# Mutations in a nanobody against a DUF2141 protein

The target was a DUF2141 domain-containing protein from Asticcacaulis.

Target sequence: MLSLAAAALMFAAQPGTVTVQFTSLTPDKGTVMVQLCEAAEFSTFTCRRRQGIAVKGNTVTATFDNIPAGRYAVTAFQDENNDGRLARNLMGVPTEPWAFSGKPEFLMGPPSFDSVAIDVPATGKSLSLKMQK

Starting nanobody, numbered sequentially rather than by an antibody scheme: QVKLEESGGGLVQAGRSLRLSCAASEHISSIDLMGWFRQAPGKERESVAVIYWDDGDSSYADSVKGRFTISRDNAKKTLYLQMNSLKPEDTAVYYCAAIEGEFSLFSSWGQGTQVTVSS

In silico complex, binder last:
Amino acid sequence: MLSLAAAALMFAAQPGTVTVQFTSLTPDKGTVMVQLCEAAEFSTFTCRRRQGIAVKGNTVTATFDNIPAGRYAVTAFQDENNDGRLARNLMGVPTEPWAFSGKPEFLMGPPSFDSVAIDVPATGKSLSLKMQK
Amino acid sequence: QVKLEESGGGLVQAGRSLRLSCAASEHISSIDLMGWFRQAPGKERESVAVIYWDDGDSSYADSVKGRFTISRDNAKKTLYLQMNSLKPEDTAVYYCAAIEGEFSLFSSWGQGTQVTVSS
């Protein structure tokens, strides 16, 4: 008997905190590799705030603490075989689940920071991202 | 803006070898995957081989397995294709291509180098 208010508190924003729920994962397989990127580090896709979270079930939640107010991008993929990278076929197309915040543009190379950036207020940010394949 | 430049193509007799090179410009901030593609006259462009830049893990089209070897030199930012036991059906323009960044597609392409294998 969980009230709607109690369920909302499980995902409510907290000051200095960014919480991201990833859904539609391949169940019980591998690790979600997630990054929270500032604009200056986004072009390298090697952001200092990183986590790997083992997948249990089909949903994973990542929490980043001590996050100043600002603009950030979330990137993630499900590393199904734990080799540390996003798997691709011979045409270079990803074959593992992935997600970005925002509305990424894949057609002309890496998405721009502006296309994927979210605003994180001092009060914190919570969001849910559905993995794509 | 990645600049890729192929070299090493030419005319060669069937059964012989060629080694292609692809120099990537210093302006590449990161490379996730590189590959060789080819296009014969009147045919669609096809993937020949790809290599992950960090650890050298590679994959090949069935038509070239056992004959071609893809490799790279991280320090020189150079991709190679060793083509052994060449056949007339390997005749094509060979293109080098790169994926920059972990979430992009092949978006950087070289101008191509002609390989012609005579019978």

All structures and binding changes described here were predicted by a computational model, not measured.

(1) Y52W with G101L was predicted to destabilize the complex greatly relative to the starting nanobody, the first template. In CDR2, Tyr52 had lain against target Arg85 and hydrogen-bonded to the Arg88 backbone, while Gly101 in CDR3 had grazed target Phe45 and Arg88. The added bulk may have crowded these sites, but the model could not place the mutant reliably.

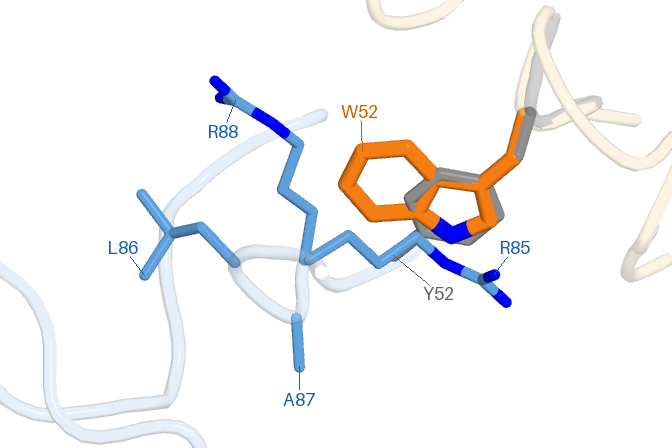
Y52W overlaid on the template pose near target Arg85 and Arg88, with the old side chain gray, the new one orange and target residues blue. These views use one predicted model apiece and draw its polar contacts as dashes; a bond that most other predictions lack is treated as absent in the text.

(2) Y52F, F103H and F106Y together made binding much less likely, by the model. In CDR3, Phe103 had occupied a largely hydrophobic target patch including Phe45, Phe77, Trp98 and Phe100, and binder Phe106 had rested on target Met91 and Gly92. No dependable pose emerged. Greater polarity at either position could have been costly, as could losing the Tyr52 hydroxyl.

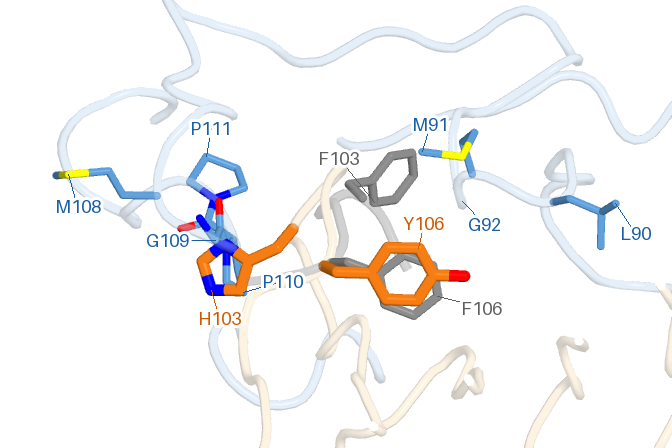
F103H and F106Y overlaid on the template pose, with target Met91, Gly92 and Pro110.

(3) F106W alone was predicted to be very harmful. The binding geometry became uncertain, suggesting that the larger indole did not fit where the phenyl ring had met target Met91 and Gly92.

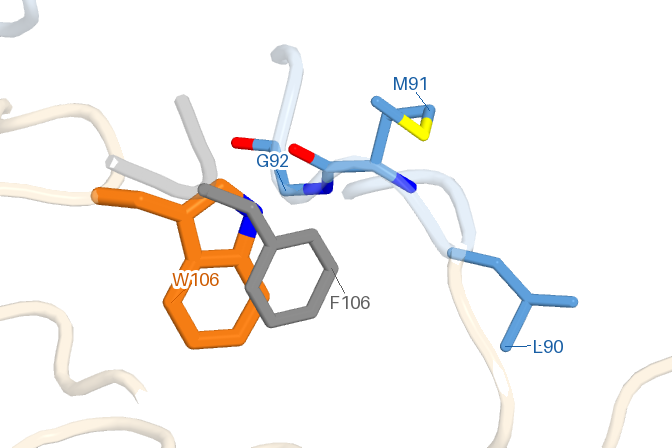
F106W with target Leu90, Met91 and Gly92.

(4) The design carrying Y52Q, D54S and S104N was far less likely to bind, by the model, and its position was unresolved. Asp54 in CDR2 had only brushed target Arg85, whereas Ser104 in CDR3 had touched target Pro110 and bonded through its backbone to Arg88. Removing the Tyr52 ring or enlarging residue 104 may have disturbed the hold on these arginines.

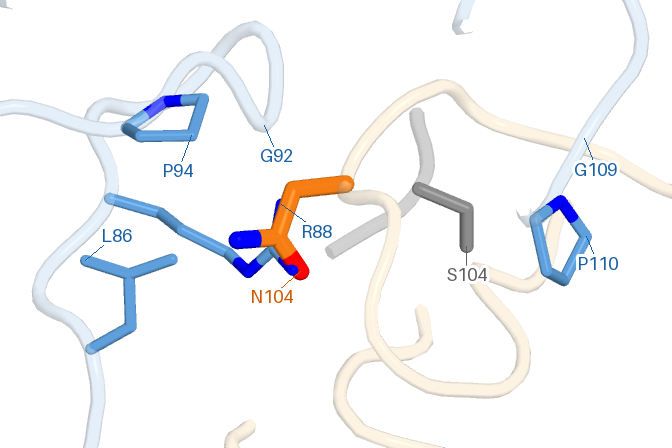
S104N overlaid on the template pose, with target Arg88, Pro94 and Pro110.

(5) Combining D32S with F106R was predicted to destabilize the complex severely. Serine could not keep the salt bridge from Asp32 in CDR1 to target Arg88, and arginine put a charge where a ring had covered target Met91. Either could explain the lack of a reliable pose.

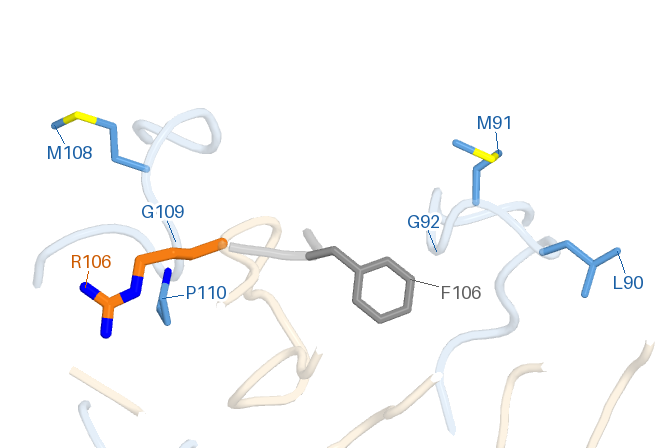
F106R overlaid on the template pose, with target Leu90, Met91 and Gly92.

(6) L33S, in CDR1, was predicted to be very harmful and left no credible pose. The faint contacts of Leu33 with target Arg88 and Gly92 did not explain so large an effect; the leucine may instead have supported the binder's loops.

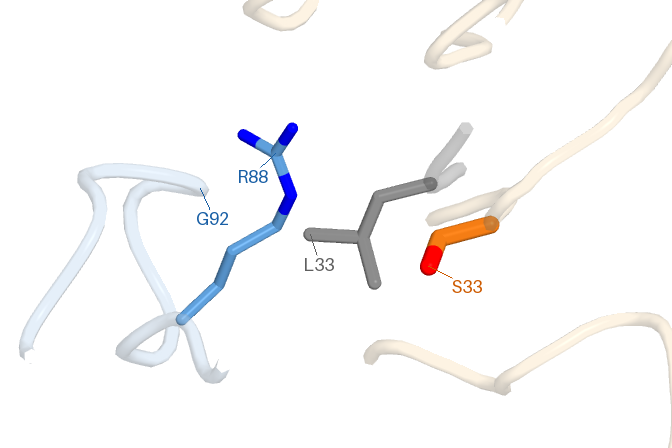
L33S with target Arg88 and Gly92.

(7) With S30N and Y52R, modelled binding became much less likely. Ser30 in CDR1 had scarcely reached target Thr44, while Tyr52 had lain directly on target Arg85. An arginine there might have been repelled, although the mutant structure was too uncertain to show this.

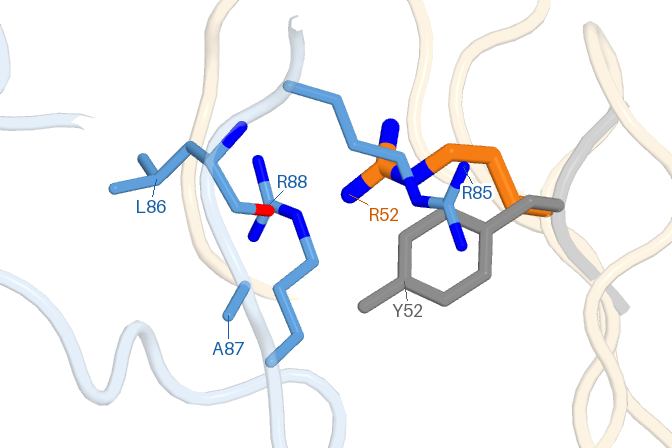
Y52R overlaid on the template pose, with target Arg85 and Arg88.

(8) V50F plus G101V was predicted to destabilize the complex strongly. Val50 in CDR2 had sat against target Leu90, perhaps with no room for a ring, and replacing Gly101 may have restricted the CDR3 backbone. The model settled on no clear arrangement.

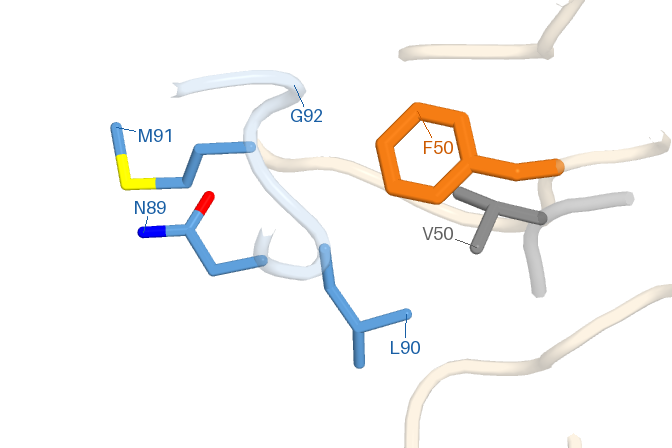
V50F with target Asn89, Leu90 and Met91.

(9) S59V, in CDR2, was predicted to be harmful, though less so than the preceding mutations. Ser59 had made only glancing contact with target Leu90, and the mutant could not be placed with confidence, so the contacts offered no clear cause.

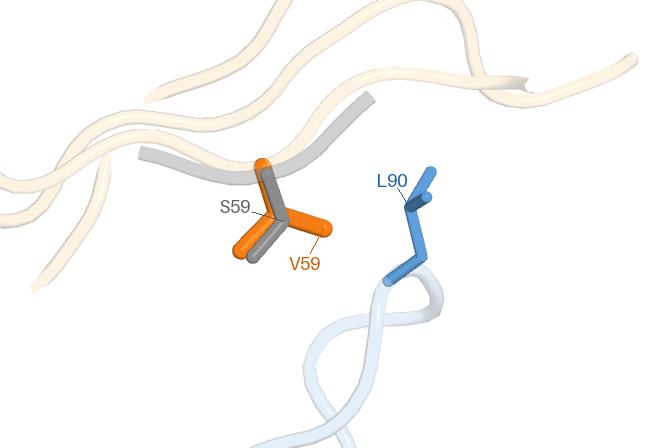
S59V with target Leu90.

(10) E102V and F103D left the nanobody far less likely to bind, by the model, with no trustworthy pose. Glu102 in CDR3 had leaned on target Phe77 and made a backbone hydrogen bond to Arg88. Putting a carboxylate into the hydrophobic site of binder Phe103 was a plausible cause, but was not tested alone.

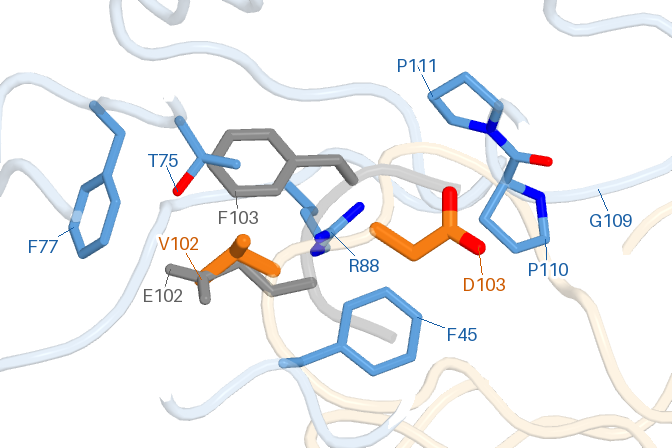
E102V and F103D with target Phe45, Thr75, Phe77 and Arg88.

(11) S59K, E102M and S107F together were predicted to stabilize the complex, and this design replaced the starting nanobody as the template. Lys59 gained a hydrogen bond to the target Arg88 backbone. Met102 kept the glutamate's contacts without placing a charge beside target Phe77. In CDR3, Phe107 covered target Met91 and Gly92, whereas serine had made no lasting contact. The pose also shifted: binder Phe103 exchanged target Leu86 and Phe100 for Met33, Val34 and Gln35, and binder Ser104 left target Pro110. No single mutation could be credited.

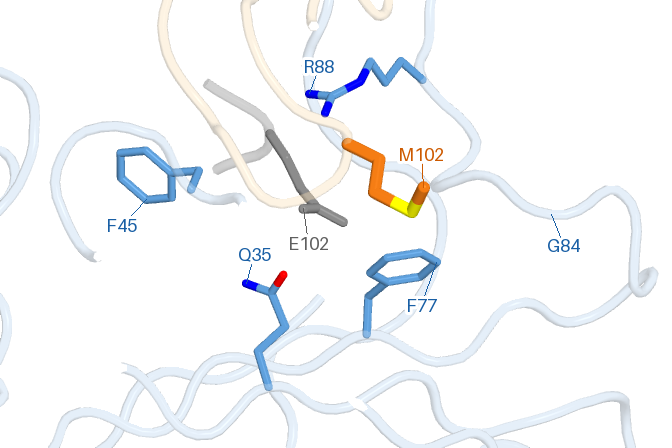
E102M with target Gln35, Phe45, Phe77 and Arg88.

(12) S30N with E100V was predicted to be helpful, and both entered the template. Asn30 hydrogen-bonded to target Thr46, whereas the shorter serine had held no steady contact. Val100 in CDR3 skimmed target Thr44 and Phe45, much as glutamate had skimmed Phe45. The new bond, the removed charge or both may have contributed.

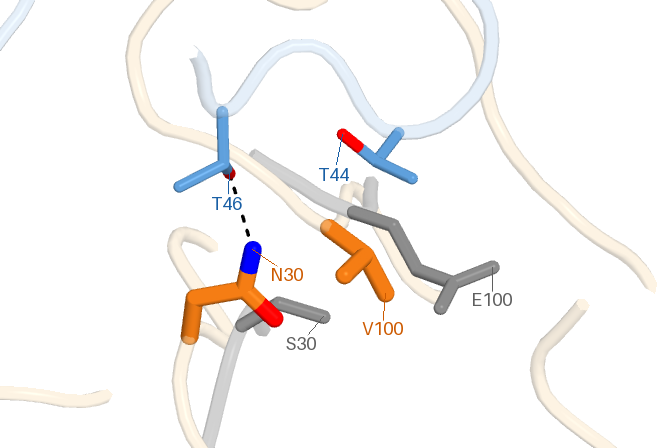
S30N and E100V with target Thr44 and Thr46.

(13) F106W, repeated on this template, made binding more likely by the model and was retained. Binder Phe106 had by now moved to a site formed by target Phe45, Phe106, Gly109, Pro110 and Pro111. Tryptophan kept those contacts and added target Phe100. Elsewhere, binder Phe103 gained target Arg50, and binder Leu105 lost target Phe106. The contrast with design 3 suggested that this aromatic, proline-lined site accommodated an indole better than the residue's original surroundings did.

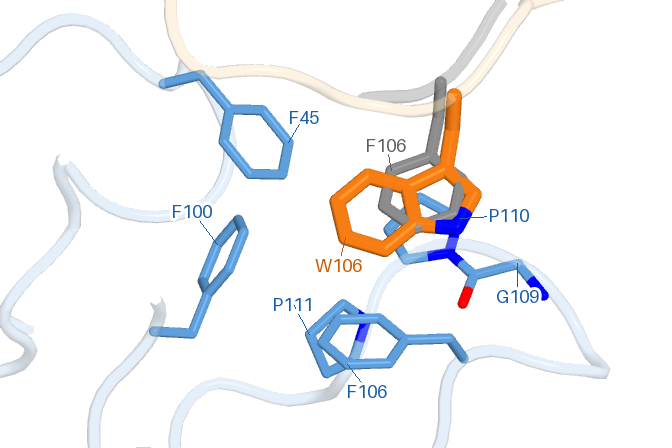
Binder F106W with target Phe45, Phe100, Phe106 and Pro110.

(14) N30G and D32E were predicted to destabilize the complex. Glycine lost the hydrogen bonds of Asn30 to target Thr46 and the Thr44 backbone. Glu32 gave up the salt bridge to target Arg88 and merely brushed Arg85, suggesting that length mattered as well as charge. Binder Met102 also lost its bond to Arg88, although Phe103 gained a backbone bond to target Phe45.

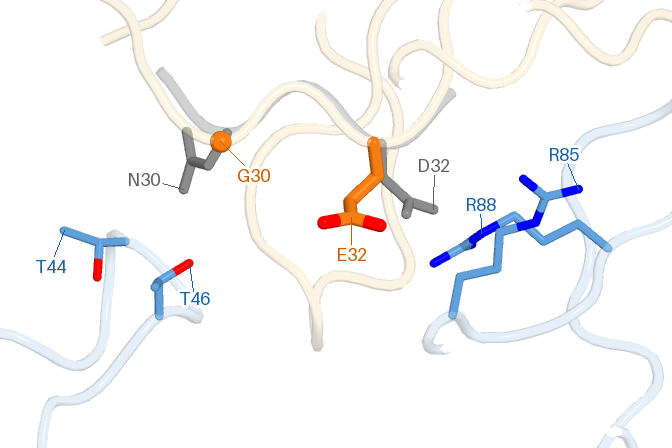
N30G and D32E with target Thr44, Thr46, Arg85 and Arg88.

(15) Pairing N30Y with F103M was predicted to be very harmful. Tyr30 traded the asparagine's hydrogen bonds for marginal contact with target Thr46 and Gly84. Met103 stayed on target Thr75, Ala76 and Phe77, adding Phe100 and a backbone bond with Phe45, but lost Met33, Val34, Gln35 and Arg50. The bond from binder Met102 to target Arg88 also disappeared. A flexible thioether may have filled the site less well than a ring.

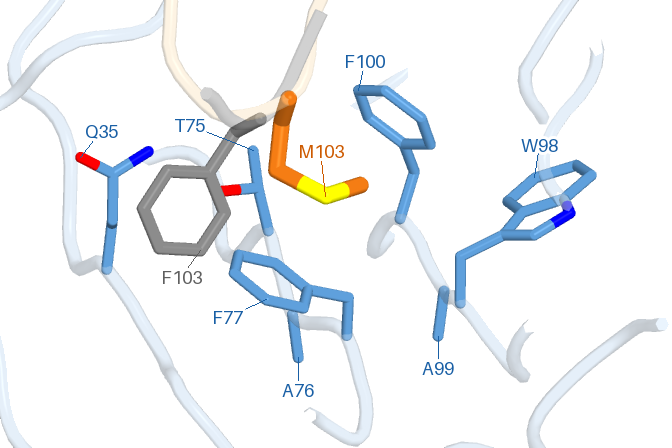
F103M with target Gln35, Thr75, Phe77 and Phe100.

(16) A design with N30W and F107Y was less likely to bind, by the model. Tyr107 preserved the contacts with target Met91 and Gly92, but Trp30 only grazed target Thr46, so the lost Asn30 hydrogen bonds were a plausible cause. The CDR3 backbone also changed partners, with Met102 leaving target Arg88 for Phe45 and Thr46, and binder Phe103 bonding to target Phe45.

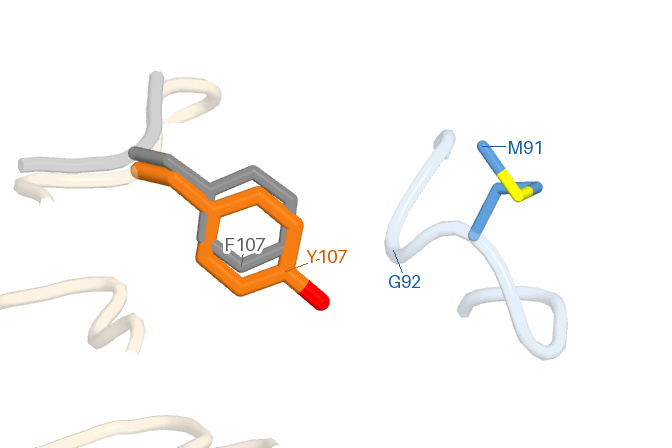
F107Y with target Met91 and Gly92.

(17) D55Q and F107W were predicted to stabilize the complex and were kept. Trp107 still covered target Met91 and Gly92 and added a hydrogen bond to the Met91 backbone, presumably through its indole NH. In CDR2, Gln55 replaced a salt bridge to target Arg85 with a hydrogen bond and close packing. The gain, which could have come from either mutation, occurred even though binder Asp54 lost its salt bridge to Arg85 and binder Phe103 left target Arg50.

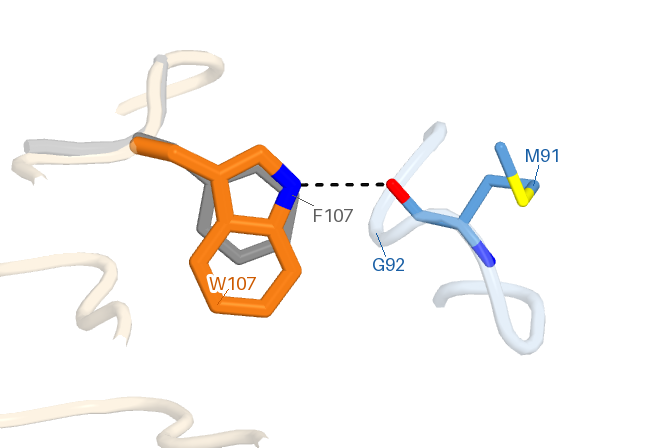
F107W with target Met91 and Gly92.

Design 17 was the best overall and, by the model, far more likely to bind than the starting nanobody. It carried S30N, D55Q, S59K, E100V, E102M, F106W and S107W, and its interface was predicted with confidence.

Final sequence: QVKLEESGGGLVQAGRSLRLSCAASEHISNIDLMGWFRQAPGKERESVAVIYWDQGDSKYADSVKGRFTISRDNAKKTLYLQMNSLKPEDTAVYYCAAIVGMFSLWWSWGQGTQVTVSS

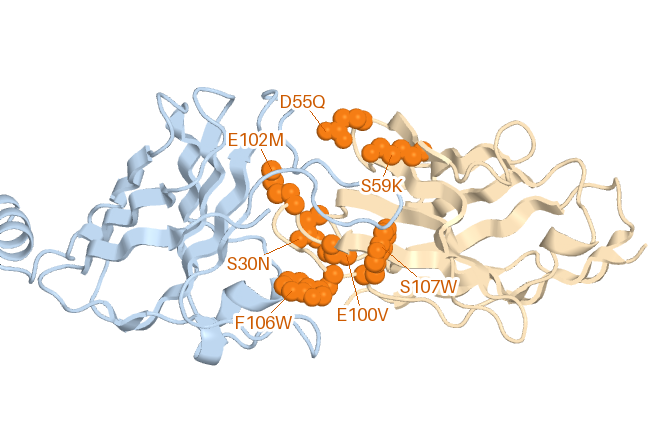
The final complex, with the target pale blue, the binder pale orange and side chains that differ from the start as orange spheres.

Against this target, the predictions favored a hydrophobic, aromatic CDR3. Met102 and Phe103 lay around target Phe77, and Leu105 met target Pro94, Trp98 and Phe100. Trp106 suited the target's aromatic and proline surface, though only after the pose had shifted, while Trp107 offered target Met91 both a ring and a hydrogen bond. Aliphatic residues completed the packing, with Val50 on target Leu90, and Leu33 and Ile99 along target Arg88.

Around this core, the predictions favored polar side chains of suitable reach: Asn30 for target Thr44 and Thr46, Asp32 for the charge of target Arg88, and Tyr52 and Lys59 for its backbone. Gln55 and Asp57 engaged target Arg85, and framework Ser47 bonded to the target Leu90 backbone. On the starting template, serine at binder position 33 and valine at 59 were each disfavored alone. Other changes to avoid, inferred less securely from combined mutations, were replacing Asp32, Tyr52 or Phe103, putting glycine or a large ring at 30, adding bulk at 50 or 101, and placing a positive charge at 106.